# Reading single and double mutations in a minibinder against myo-inositol 2-dehydrogenase

The target is myo-inositol 2-dehydrogenase / D-chiro-inositol 1-dehydrogenase.

Target sequence: MTKTLKVGTIGTGFVMDLHHIAFGWVRDAEVVAVSSPNNARKFADEHKVEKAYGNYHELLKDKEIDIVDIAIPNDLHCEAVVSAAKAGKHVIIEKPLCVTLEEADKMIEACKKAGVLLMYAEELLFAPKYVRAKVLVDEGAVGVPFLAKQSEEHPGPHMPWFWDVNRSGGGVMLDMGCHSIEYTRWVLGKPKVKSVTAFMGTYVHKEKTKGEDHSYAIIEYEGDKLAMIENSWAKGGGVDDRCEIYGTKGHTRADLLRGSSLLTYSEEGYGYAVEKAGTTKGYTFTMFEEVWNYGFPQEMQHFVDSVLGKVTCMETGEDGREVLKIMYAAYQSAGEGRKIEFPYQPPKVKKPIDLWKKF

Starting binder, 81 residues: SEEERKERMFRKAREELEELVELFENNDLRDFSQEELFEAMRRLADAKKDVRYSAREREKEEAREMVRQIFEMLEEVWDLL

The two are predicted to dock like this:
């Protein structure tokens, strides 16, 4: 007998639209409530959700809700998760987990104390092509894997708060490096980190932000394993997301969005090609079923199944904390111009980017 | 009335789910194009949202069971997507 879990969503930004579309393809769950300070009713109506709250504390009082799905600015994550845990709700939290390791510890402890799950929404572990690549690696198709590369790049975030390092906590490393770090870490078997070396700069968006708009990092793991990640807010033409995994007897590569055989040329443009395309004039790769190819329905199904006890959750607050620690090491490496060795305890700062530059 | 509107939405959703079950039972899903499979999945997602509008818990559970059946059939071809 399968229970239908009731979901409340917190936040009404772009990524939450994707989550709502994703839940349409999730069995054993229904979204019943939305909260946002300013536009909850409009957003709820757009997604055919009956309840709208102007304050997420009111959503958390709703006894119907089993799970809350949180996608709000980074600096607000810790308080929202701790409040949800105290209300007895299982938690799905968007990446990055939070801004500081102290916050991560509070969030993890609050959910553990309340006996609820803290599920870290890293959708790339559920993207079909990336899952297929992982399966091939695990089956031995490449022999012993020793190098994983991952890149996520686009022309820049749409929401003003991303440009403000006091709200975000960092630039592109914090915003998108989390994807690349966790995918490569997962593919390599989540070994212990030996070191991190990183470079960062602001090359295109100096008028908008003091944060980095391009970053590159090399992560050395125990067991002679290496990850290379590249993330950019400085690349035009829509979201570009790709991986490469090399082993002793082969390799596999995936292009999540641009590997499509559908190429469109339009002088006048057309409606929509892919997230952050900027324009549809000229040549475009017309993405088919973008939400599915990002892995959003698959990750939400996994989280629902985790709450139902059908599977062990693949991505938890502990994973998000490890990723955050690696990002701290990357900022410090870039700021000091040296490799950062593990075990690693970051200096105490208000936000990760403080280790790169003073703001 | 609002109750009459909700009942119509539920009935339409149930009819859509029954059509999807029949479509999948009468065809080899491996013969569907990606476009056909995603169209069916969009129809499923839309119908699924309206299942909650039944006033009767038994009818809601019957519709939810059809949703589960459709997902189970789709799972056999998940790797084609």
């Amino acid at each position: 007998m399968t229970k239908t879990l009731k979901v409340g969503t917190i936040g009404t930004g772009f990524v939450m639209d994707l989550h709502h579309i994703a839940f349409g393809w999730v069995r054993d769950a229904e979204v019943v409530a939305v909260s946002s300070p300013n536009n909850a009713r409009k957003f709820a109506d757009e997604h055919k959700v009956e309840k709208a709250y102007g304050n997420y504390h009111e959503l958390l009082k709703d006894k119907e809700i089993d799970i809350v799905d949180i996608a709000i600015p980074n600096d607000l994550h810790c308080e929202a998760v701790v409040s949800a845990a105290k209300a007895g709700k299982h938690v799905i939290i968007e990446k990055p987990l939070c801004v500081t390791l102290e916050e991560a510890d509070k969030m993890i402890e609050a959910c553990k104390k309340a006996g609820v799950l803290l599920m870290y929404a890293e959708e790339l572990l559920f993207a079909p092509k990336y899952v297929r690549a992982k399966v091939l690696v695990d089956e031995g198709a490449v022999g012993v894997p020793f190098l994983a590369k991952q890149s996520e790049e686009h022309p820049g975030p749409h929401m003003p708060w991303f440009w403000d390092v006091n709200r975000s906590g960092g630039g592109v490393m914090l915003d998108m490096g989390c994807h690349s770090i966790e995918y490569t870490r997962w593919v390599l078997g989540k070994p212990k980190v030996k070191s991190v070396t990183a470079f960062m700069g602001t090359y295109v968006h100096k008028e908008k932000t003091k944060g980095e708009d391009h970053s590159y990092a090399i992560i050395e793991y125990e067991g002679d394993k290496l990850a290379m990640i590249e993330n950019s807010w400085a690349k035009g033409g829509g979201v570009d997301d790709r991986c490469e995994i090399y082993g002793t007897k082969g390799h596999t590569r995936a292009d999540l969005l641009r590997g499509s055989s559908l190429l469109t040329y339009s002088e006048e443009g057309y409606g929509y090609a892919v997230e952050k395309a900027g324009t549809t004039k000229g040549y475009t790769f017309t993405m088919f079923e973008e939400v599915w190819n990002y892995g959003f329905p698959q990750e939400m199904q996994h989280f629902v199944d985790s709450v139902l006890g059908k599977v062990t959750c693949m991505e938890t607050g502990e994973d998000g904390r490890e990723v955050l620690k690696i990002m701290y090491a990357a900022y410090q490496s870039a700021g000091e111009g040296r490799k950062i060795e593990f075990p690693y305890q970051p200096p105490k700062v208000k936000k990760p980017i403080d280790l790169w530059k003073k703001f | 009335s609002e109750e009459e509107r909700k009942e119509r939405m539920f009935r339409k959703a149930r009819e859509e789910l029954e059509e999807l079950v029949e479509l999948f039972e009468n065809n080899d899903l491996r013969d569907f194009s990606q476009e056909e499979l995603f169209e069916a999945m969009r129809r499923l997602a839309d119908a699924k949202k309206d299942v909650r509008y039944s006033a009767r818990e038994r009818e809601k559970e019957e519709a939810r069971e059809m949703v589960r059946q459709i997902f189970e059939m789709l799972e056999e071809v998940w790797d084609l997507l």

All structures and outcomes here are computed, not measured: each change in binding reflects how favorably a structure prediction model rates that variant's interface.

## 1. K to R at position 6, with L to S at position 81

This candidate, carrying both mutations, is predicted to bind about as well as the starting design, so the incumbent stays unchanged. In the incumbent, binder K6 on helix 1 forms a salt bridge with target E50, and binder L81, at the chain's end, packs against target W292. Neither R6 nor S81 keeps a steady contact with the target. Serine is small and polar, so it probably offers W292 little to pack against. New contacts elsewhere, including binder R52 against target E30, may offset the losses.

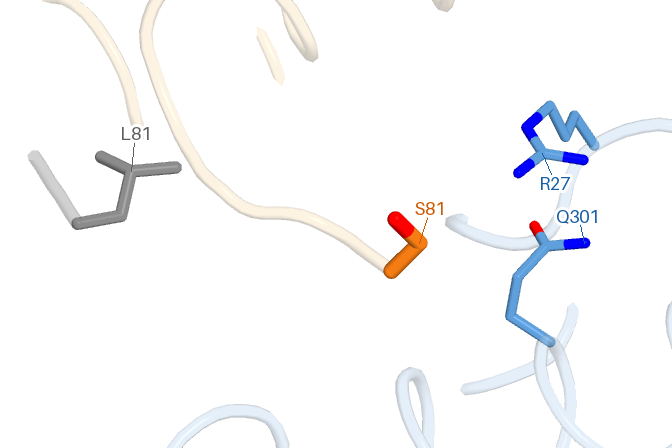
L to S at position 81, with the old side chain in gray, the new one in orange and target R27 and Q301 in blue; the old binder is laid onto the new pose. Only one of the repeated predictions is pictured each time, with dashes for its possible hydrogen bonds; a bond that most other predictions lack is treated as absent in the text.

## 2. K to E at position 49

The mutation is predicted to impair binding severely, and the incumbent stays. Binder K49 sits on helix 2, where its side chain hydrogen-bonds to the backbone of target H47 and lies against target K48. E49 loses both contacts and only grazes target H20 and G24. The whole pose shifts, and binder F38 no longer packs on target W25. A likely reason is that a shorter side chain of opposite charge cannot take over the lysine's role.

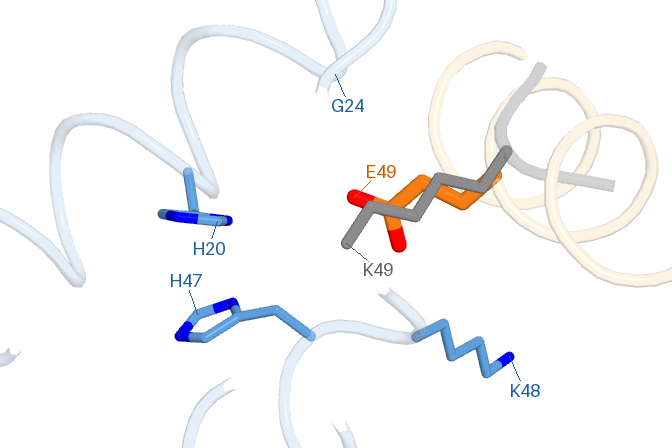
K to E at position 49, with target H20, G24, H47 and K48.

## 3. R to H at position 68

Binding is computed to be essentially unchanged by this mutation, and the incumbent is kept. Binder R68 on helix 3 makes a salt bridge with target D28 and a side-chain hydrogen bond to the backbone of target T2. H68 touches both residues only lightly. Histidine is shorter and less reliably charged, which plausibly explains the weaker contacts. Binder R52 and Y53 gain packing on the target, while K49 loses its hydrogen bond to H47. That last loss is therefore not enough, by itself, to predict a poor outcome.

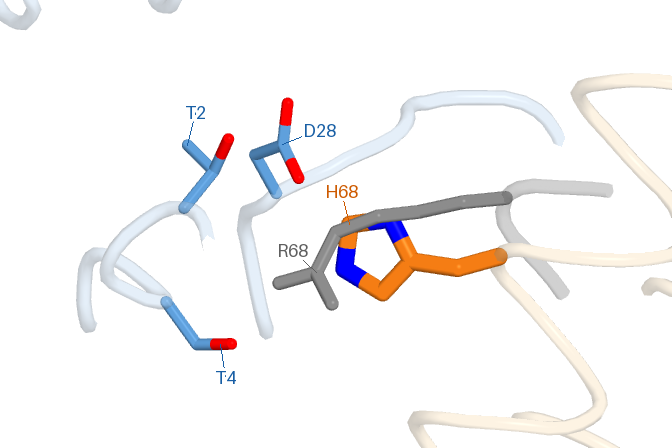
R to H at position 68, with target T2, T4 and D28.

## 4. A to E at position 45, with K to Y at position 49

Together these mutations are predicted to impair binding plainly, so the candidate is set aside. In the incumbent, binder A45 on helix 2 rests against target G24. E45 keeps that contact and adds packing and a hydrogen bond to target W25. Y49 packs on G24 but gives up K49's contacts with H47 and K48, and binder M41 loses its backbone hydrogen bond to W25. The bulkier pair may disturb the close fit of helix 2, though the two effects cannot be separated.

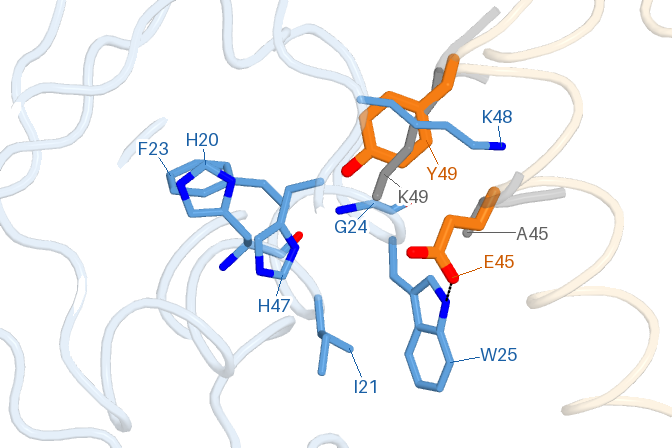
A to E at position 45 and K to Y at position 49, with target H20, I21, F23, G24, W25, H47 and K48.

## 5. A to M at position 45, with K to E at position 49

This pair is computed to be highly unfavorable; the incumbent stays. The model cannot place the candidate reliably, so there are no new contacts to interpret. What is at stake is A45's packing on target G24 and K49's contacts with H47 and K48. K to E at position 49 does severe predicted damage alone, which may account for much of the result. Whether methionine at 45 adds to it remains unknown.

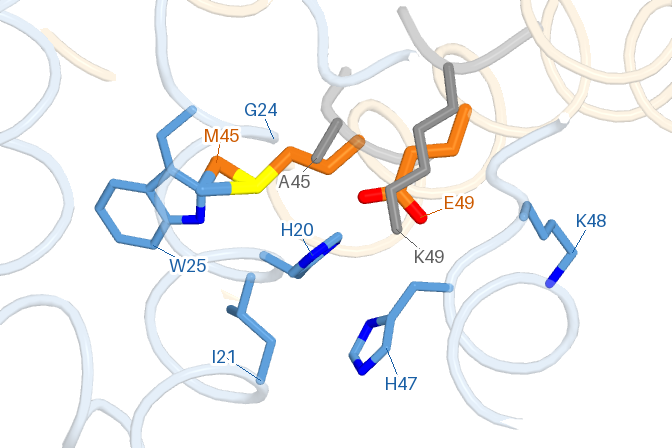
A to M at position 45 and K to E at position 49, with target H20, I21, G24, W25, H47 and K48.

## 6. K to R at position 48

The mutation is predicted to improve binding, and R48 is carried forward in the new incumbent. Binder K48 lies on helix 2, and its side chain hydrogen-bonds to the backbone of target F23, V26 and A29. R48 makes the same kind of bonds, now to G24, V26 and A29. The contacts barely differ, so they do not fully explain the gain. Arginine's larger hydrogen-bonding group, with the positive charge retained, may suit this stretch of exposed backbone better.

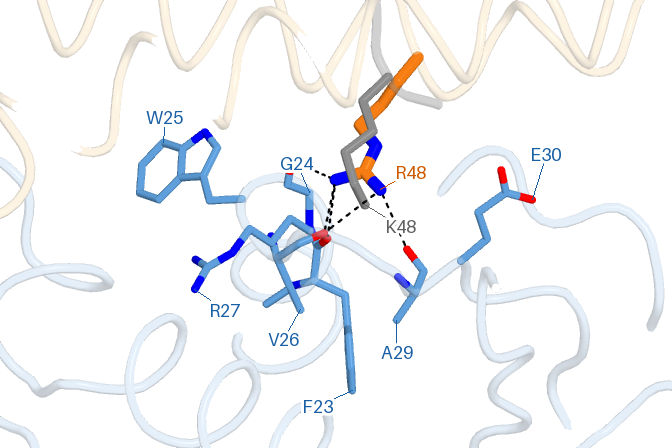
K to R at position 48, with target F23, G24, W25, V26, R27, A29 and E30.

## 7. A to K at position 45, with K to E at position 49

Made on the R48 design, this candidate is predicted to bind far worse than the incumbent, which remains in place. Again there is no trustworthy pose, so the fate of A45's contact with G24 and K49's contacts with H47 and K48 cannot be read. Glutamate at 49 is the shared suspect, having failed alone in the starting design. Lysine at 45 is much larger than alanine and charged, but its own effect is not isolated.

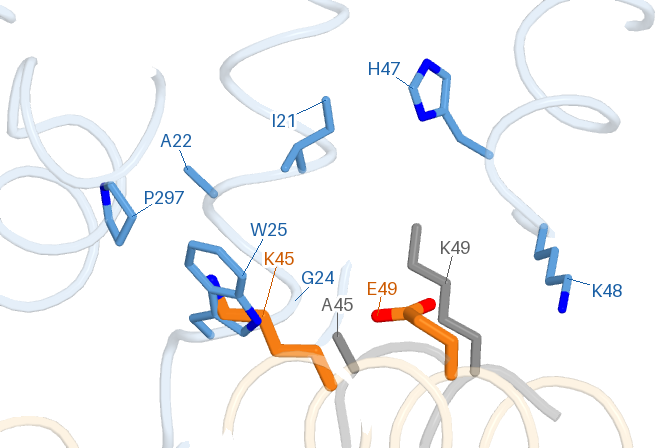
A to K at position 45 and K to E at position 49, laid onto the earlier design's pose, with target I21, A22, G24, W25, H47, K48 and P297.

## 8. R to Y at position 42, with F to L at position 71

The two mutations together are computed to be favorable, and both enter the new incumbent. Binder R42 on helix 2 has a salt bridge with target E289. Y42 replaces it with a hydrogen bond to E289 and also packs on target W25. On helix 3, L71 keeps F71's packing on W25, V26 and R27. Tyrosine's mix of aromatic surface and polarity plausibly suits a spot between a tryptophan and an acid, but the gain belongs to the pair.

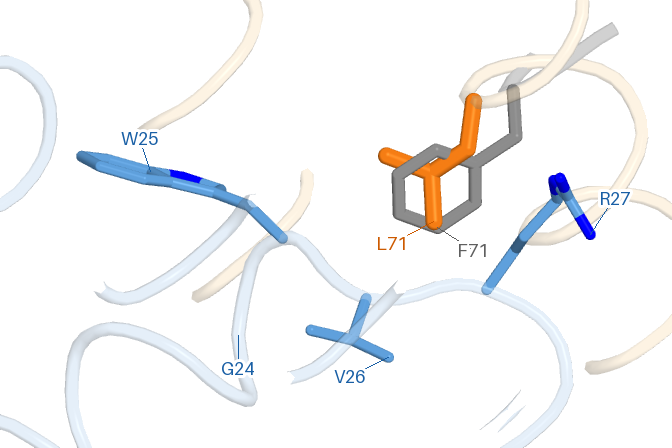
F to L at position 71, with target G24, W25, V26 and R27.

## 9. R to E at position 48, with R to M at position 68

This double mutant is predicted to be far worse, and the incumbent holds. No dependable pose emerges. Before the change, binder R48 hydrogen-bonds to the backbone of target G24, V26 and A29, whereas R68 only brushes T2, R27 and D28. The reversed charge at 48 is the likelier problem, since it replaces a side chain with much more to lose. Methionine at 68 is not tested separately, so its share stays open.

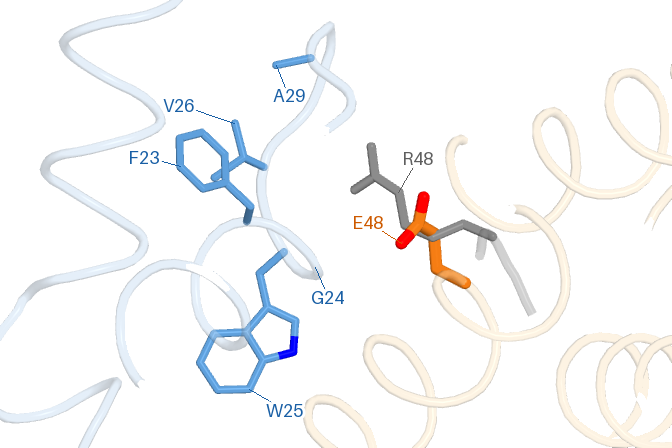
R to E at position 48, with target F23, G24, W25, V26 and A29.

## 10. Q to E at position 34, with D to S at position 50

The pair is predicted to improve binding, and E34 and S50 both carry forward. Both positions are on helix 2. Binder Q34 hardly meets target F288, while E34 packs on it. Binder D50 has a salt bridge with target K48, and S50 has no steady contact. Elsewhere, K6 pairs with target E50, K49 packs on H47, and R52 trades its contacts with K48 for packing on V32. This rearrangement may outweigh the lost salt bridge; neither mutation can claim the credit alone.

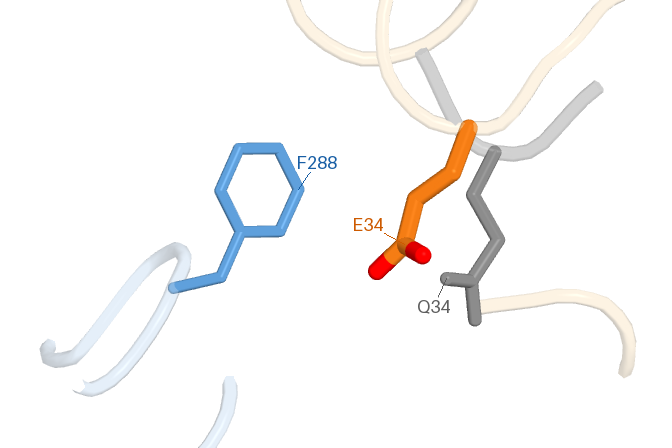
Q to E at position 34, with target F288.

## 11. A to D at position 45, with R to G at position 68

This combination is computed to be strongly unfavorable, leaving the incumbent as it is. The pose is too uncertain to show what replaces A45's packing on target G24 or R68's packing on target R27. Aspartate puts charge where a small nonpolar side chain sits, and glycine removes a side chain and can loosen a helix. Either could contribute, and the model does not distinguish them.

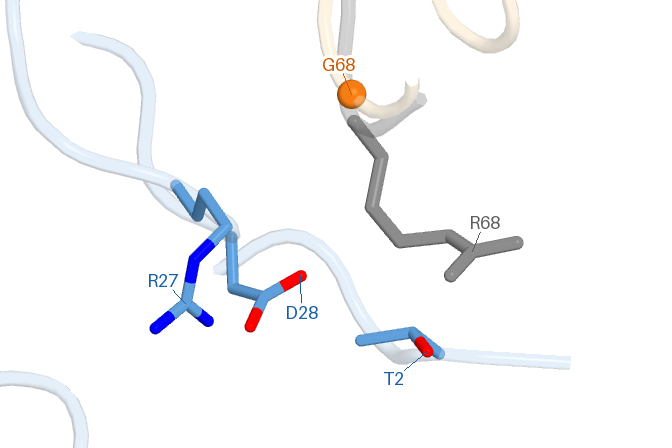
R to G at position 68, with target T2, R27 and D28.

## 12. E to V at position 35

Predicted binding stays about level with this mutation, and E35 is retained in the incumbent. Binder E35, on helix 2, packs against target F288, and V35 does the same. The unchanged contact fits the neutral result: this position appears to tolerate either a charged or a nonpolar side chain.

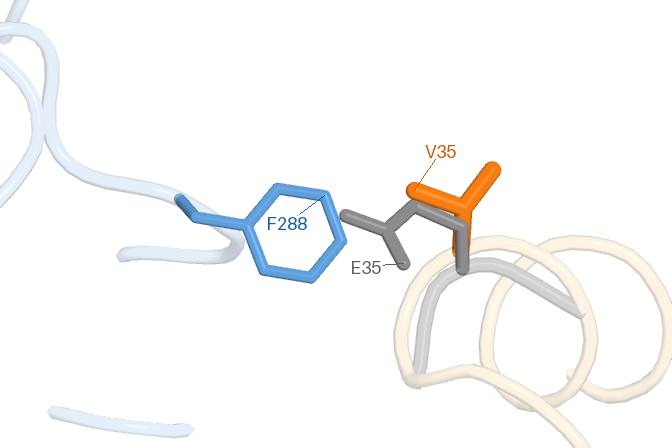
E to V at position 35, with target F288.

## 13. E to M at position 34

The mutation is predicted to impair binding severely, so E34 stays. M34 still packs on target F288, so the local contact does not explain the drop. The differences lie farther away: binder K6 loses its salt bridge with target E50, and K49 loses its contacts with H47. Losing the negative charge at 34 may matter, but how that would lead to those distant changes is unclear.

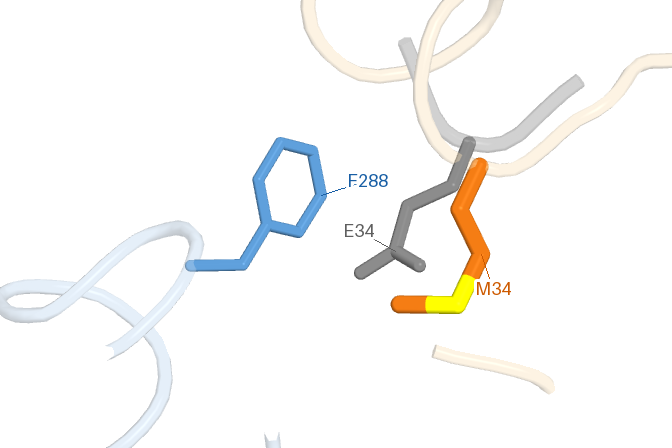
E to M at position 34, with target F288.

## 14. Y to R at position 42, with V to K at position 51

The pair is predicted to bind far worse, and the incumbent remains. R42 regains a salt bridge with target E289 but drops Y42's packing on target W25. Binder V51 barely meets target E30, while K51 packs on it and adds a salt bridge. Even so, F38 loses W25, and the salt bridges from K6 to E50 and from D46 to target K48 disappear. Lost aromatic packing at 42 may contribute, though V51K is not isolated.

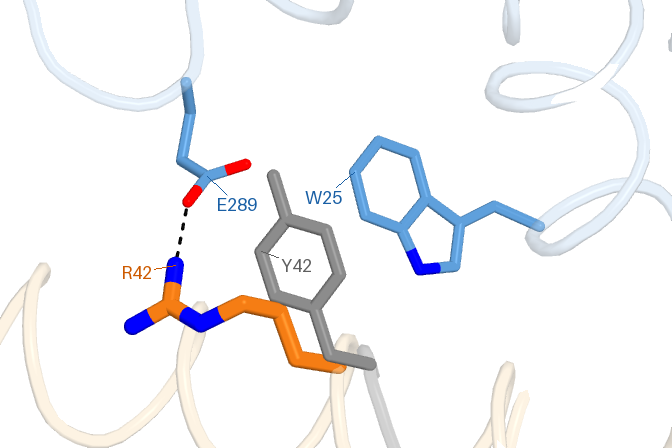
Y to R at position 42, with target W25 and E289.

## 15. F to Y at position 38, with E to L at position 75

Together these are computed to be very unfavorable, so neither is kept. Binder F38 on helix 2 packs on target W25, F288, E289 and W292; Y38 keeps all but W292. On helix 3, E75 gives up its salt bridge with target R27, and L75 packs on W292 instead, while L81 loses that tryptophan. The added polarity at 38 and the lost charge at 75 are both plausible causes.

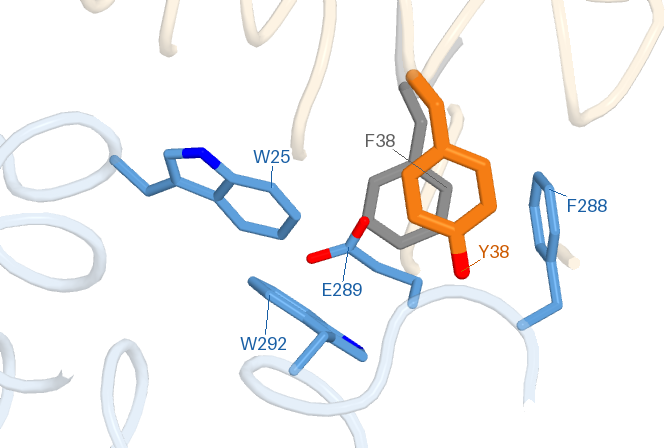
F to Y at position 38, with target W25, F288, E289 and W292.

## 16. K to H at position 6, with E to Q at position 75

This candidate is predicted to be far worse than the incumbent, which again stays. H6 loses K6's salt bridge with target E50. Q75 swaps a salt bridge with target R27 for a hydrogen bond. F38 also loses W25, and K49 loses H47. Weaker charge pairing at both sites is a reasonable inference, with the split between them unknown.

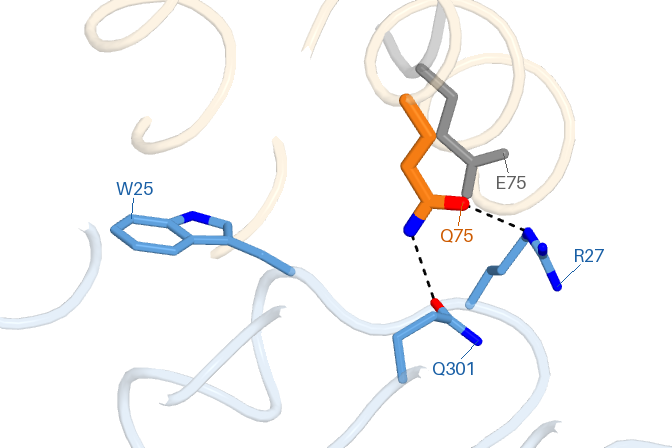
E to Q at position 75, with target W25, R27 and Q301.

## The overall best, and what this target wants

The best design is the incumbent from trial 10, carrying R48, Y42, L71, E34 and S50. It is predicted to bind far better than the start.

Final binder sequence: SEEERKERMFRKAREELEELVELFENNDLRDFSEEELFEAMYRLADARKSVRYSAREREKEEAREMVRQILEMLEEVWDLL

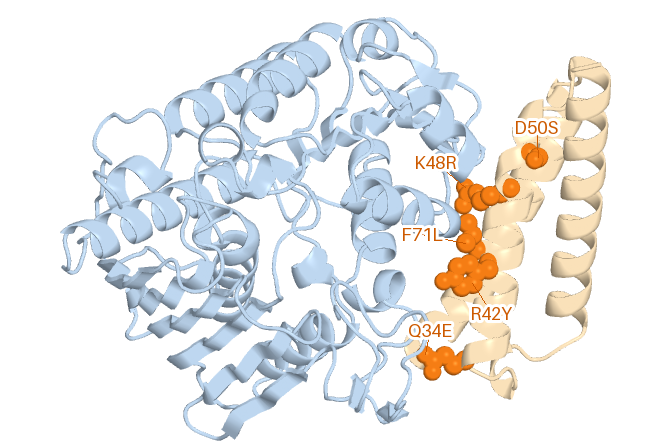
The whole final complex, with the target in pale blue, the binder in pale orange and the side chains that differ from the start as orange spheres.

The predictions favor a helix 2 that lies closely against the target. Position 48 wants a long, positive side chain, preferably arginine, to reach the backbone around F23 to A29; glutamate there appears in a failed pair. Position 49 favors lysine: glutamate fails alone, and tyrosine fares poorly alongside another mutation. At 45, small alanine is the safe choice beside G24, since every larger or charged replacement tried belongs to a losing pair.

Aromatic side chains suit the patch around W25 and W292: phenylalanine at 38 and tyrosine at 42, the latter also reaching E289. Both preferences rest on paired mutations. Glutamate is clearly preferred to methionine at 34, for reasons the contacts leave open, while 35 is tolerant.

At the edges, K6 and E75 can pair with target E50 and R27. Keeping those charges is prudent, although K6R with L81S costs little in the starting design. Position 68 accepts histidine there too. Above all, avoid reversing the positive charge at 49, and be wary of judging a mutation by one new contact: several losing candidates gain one.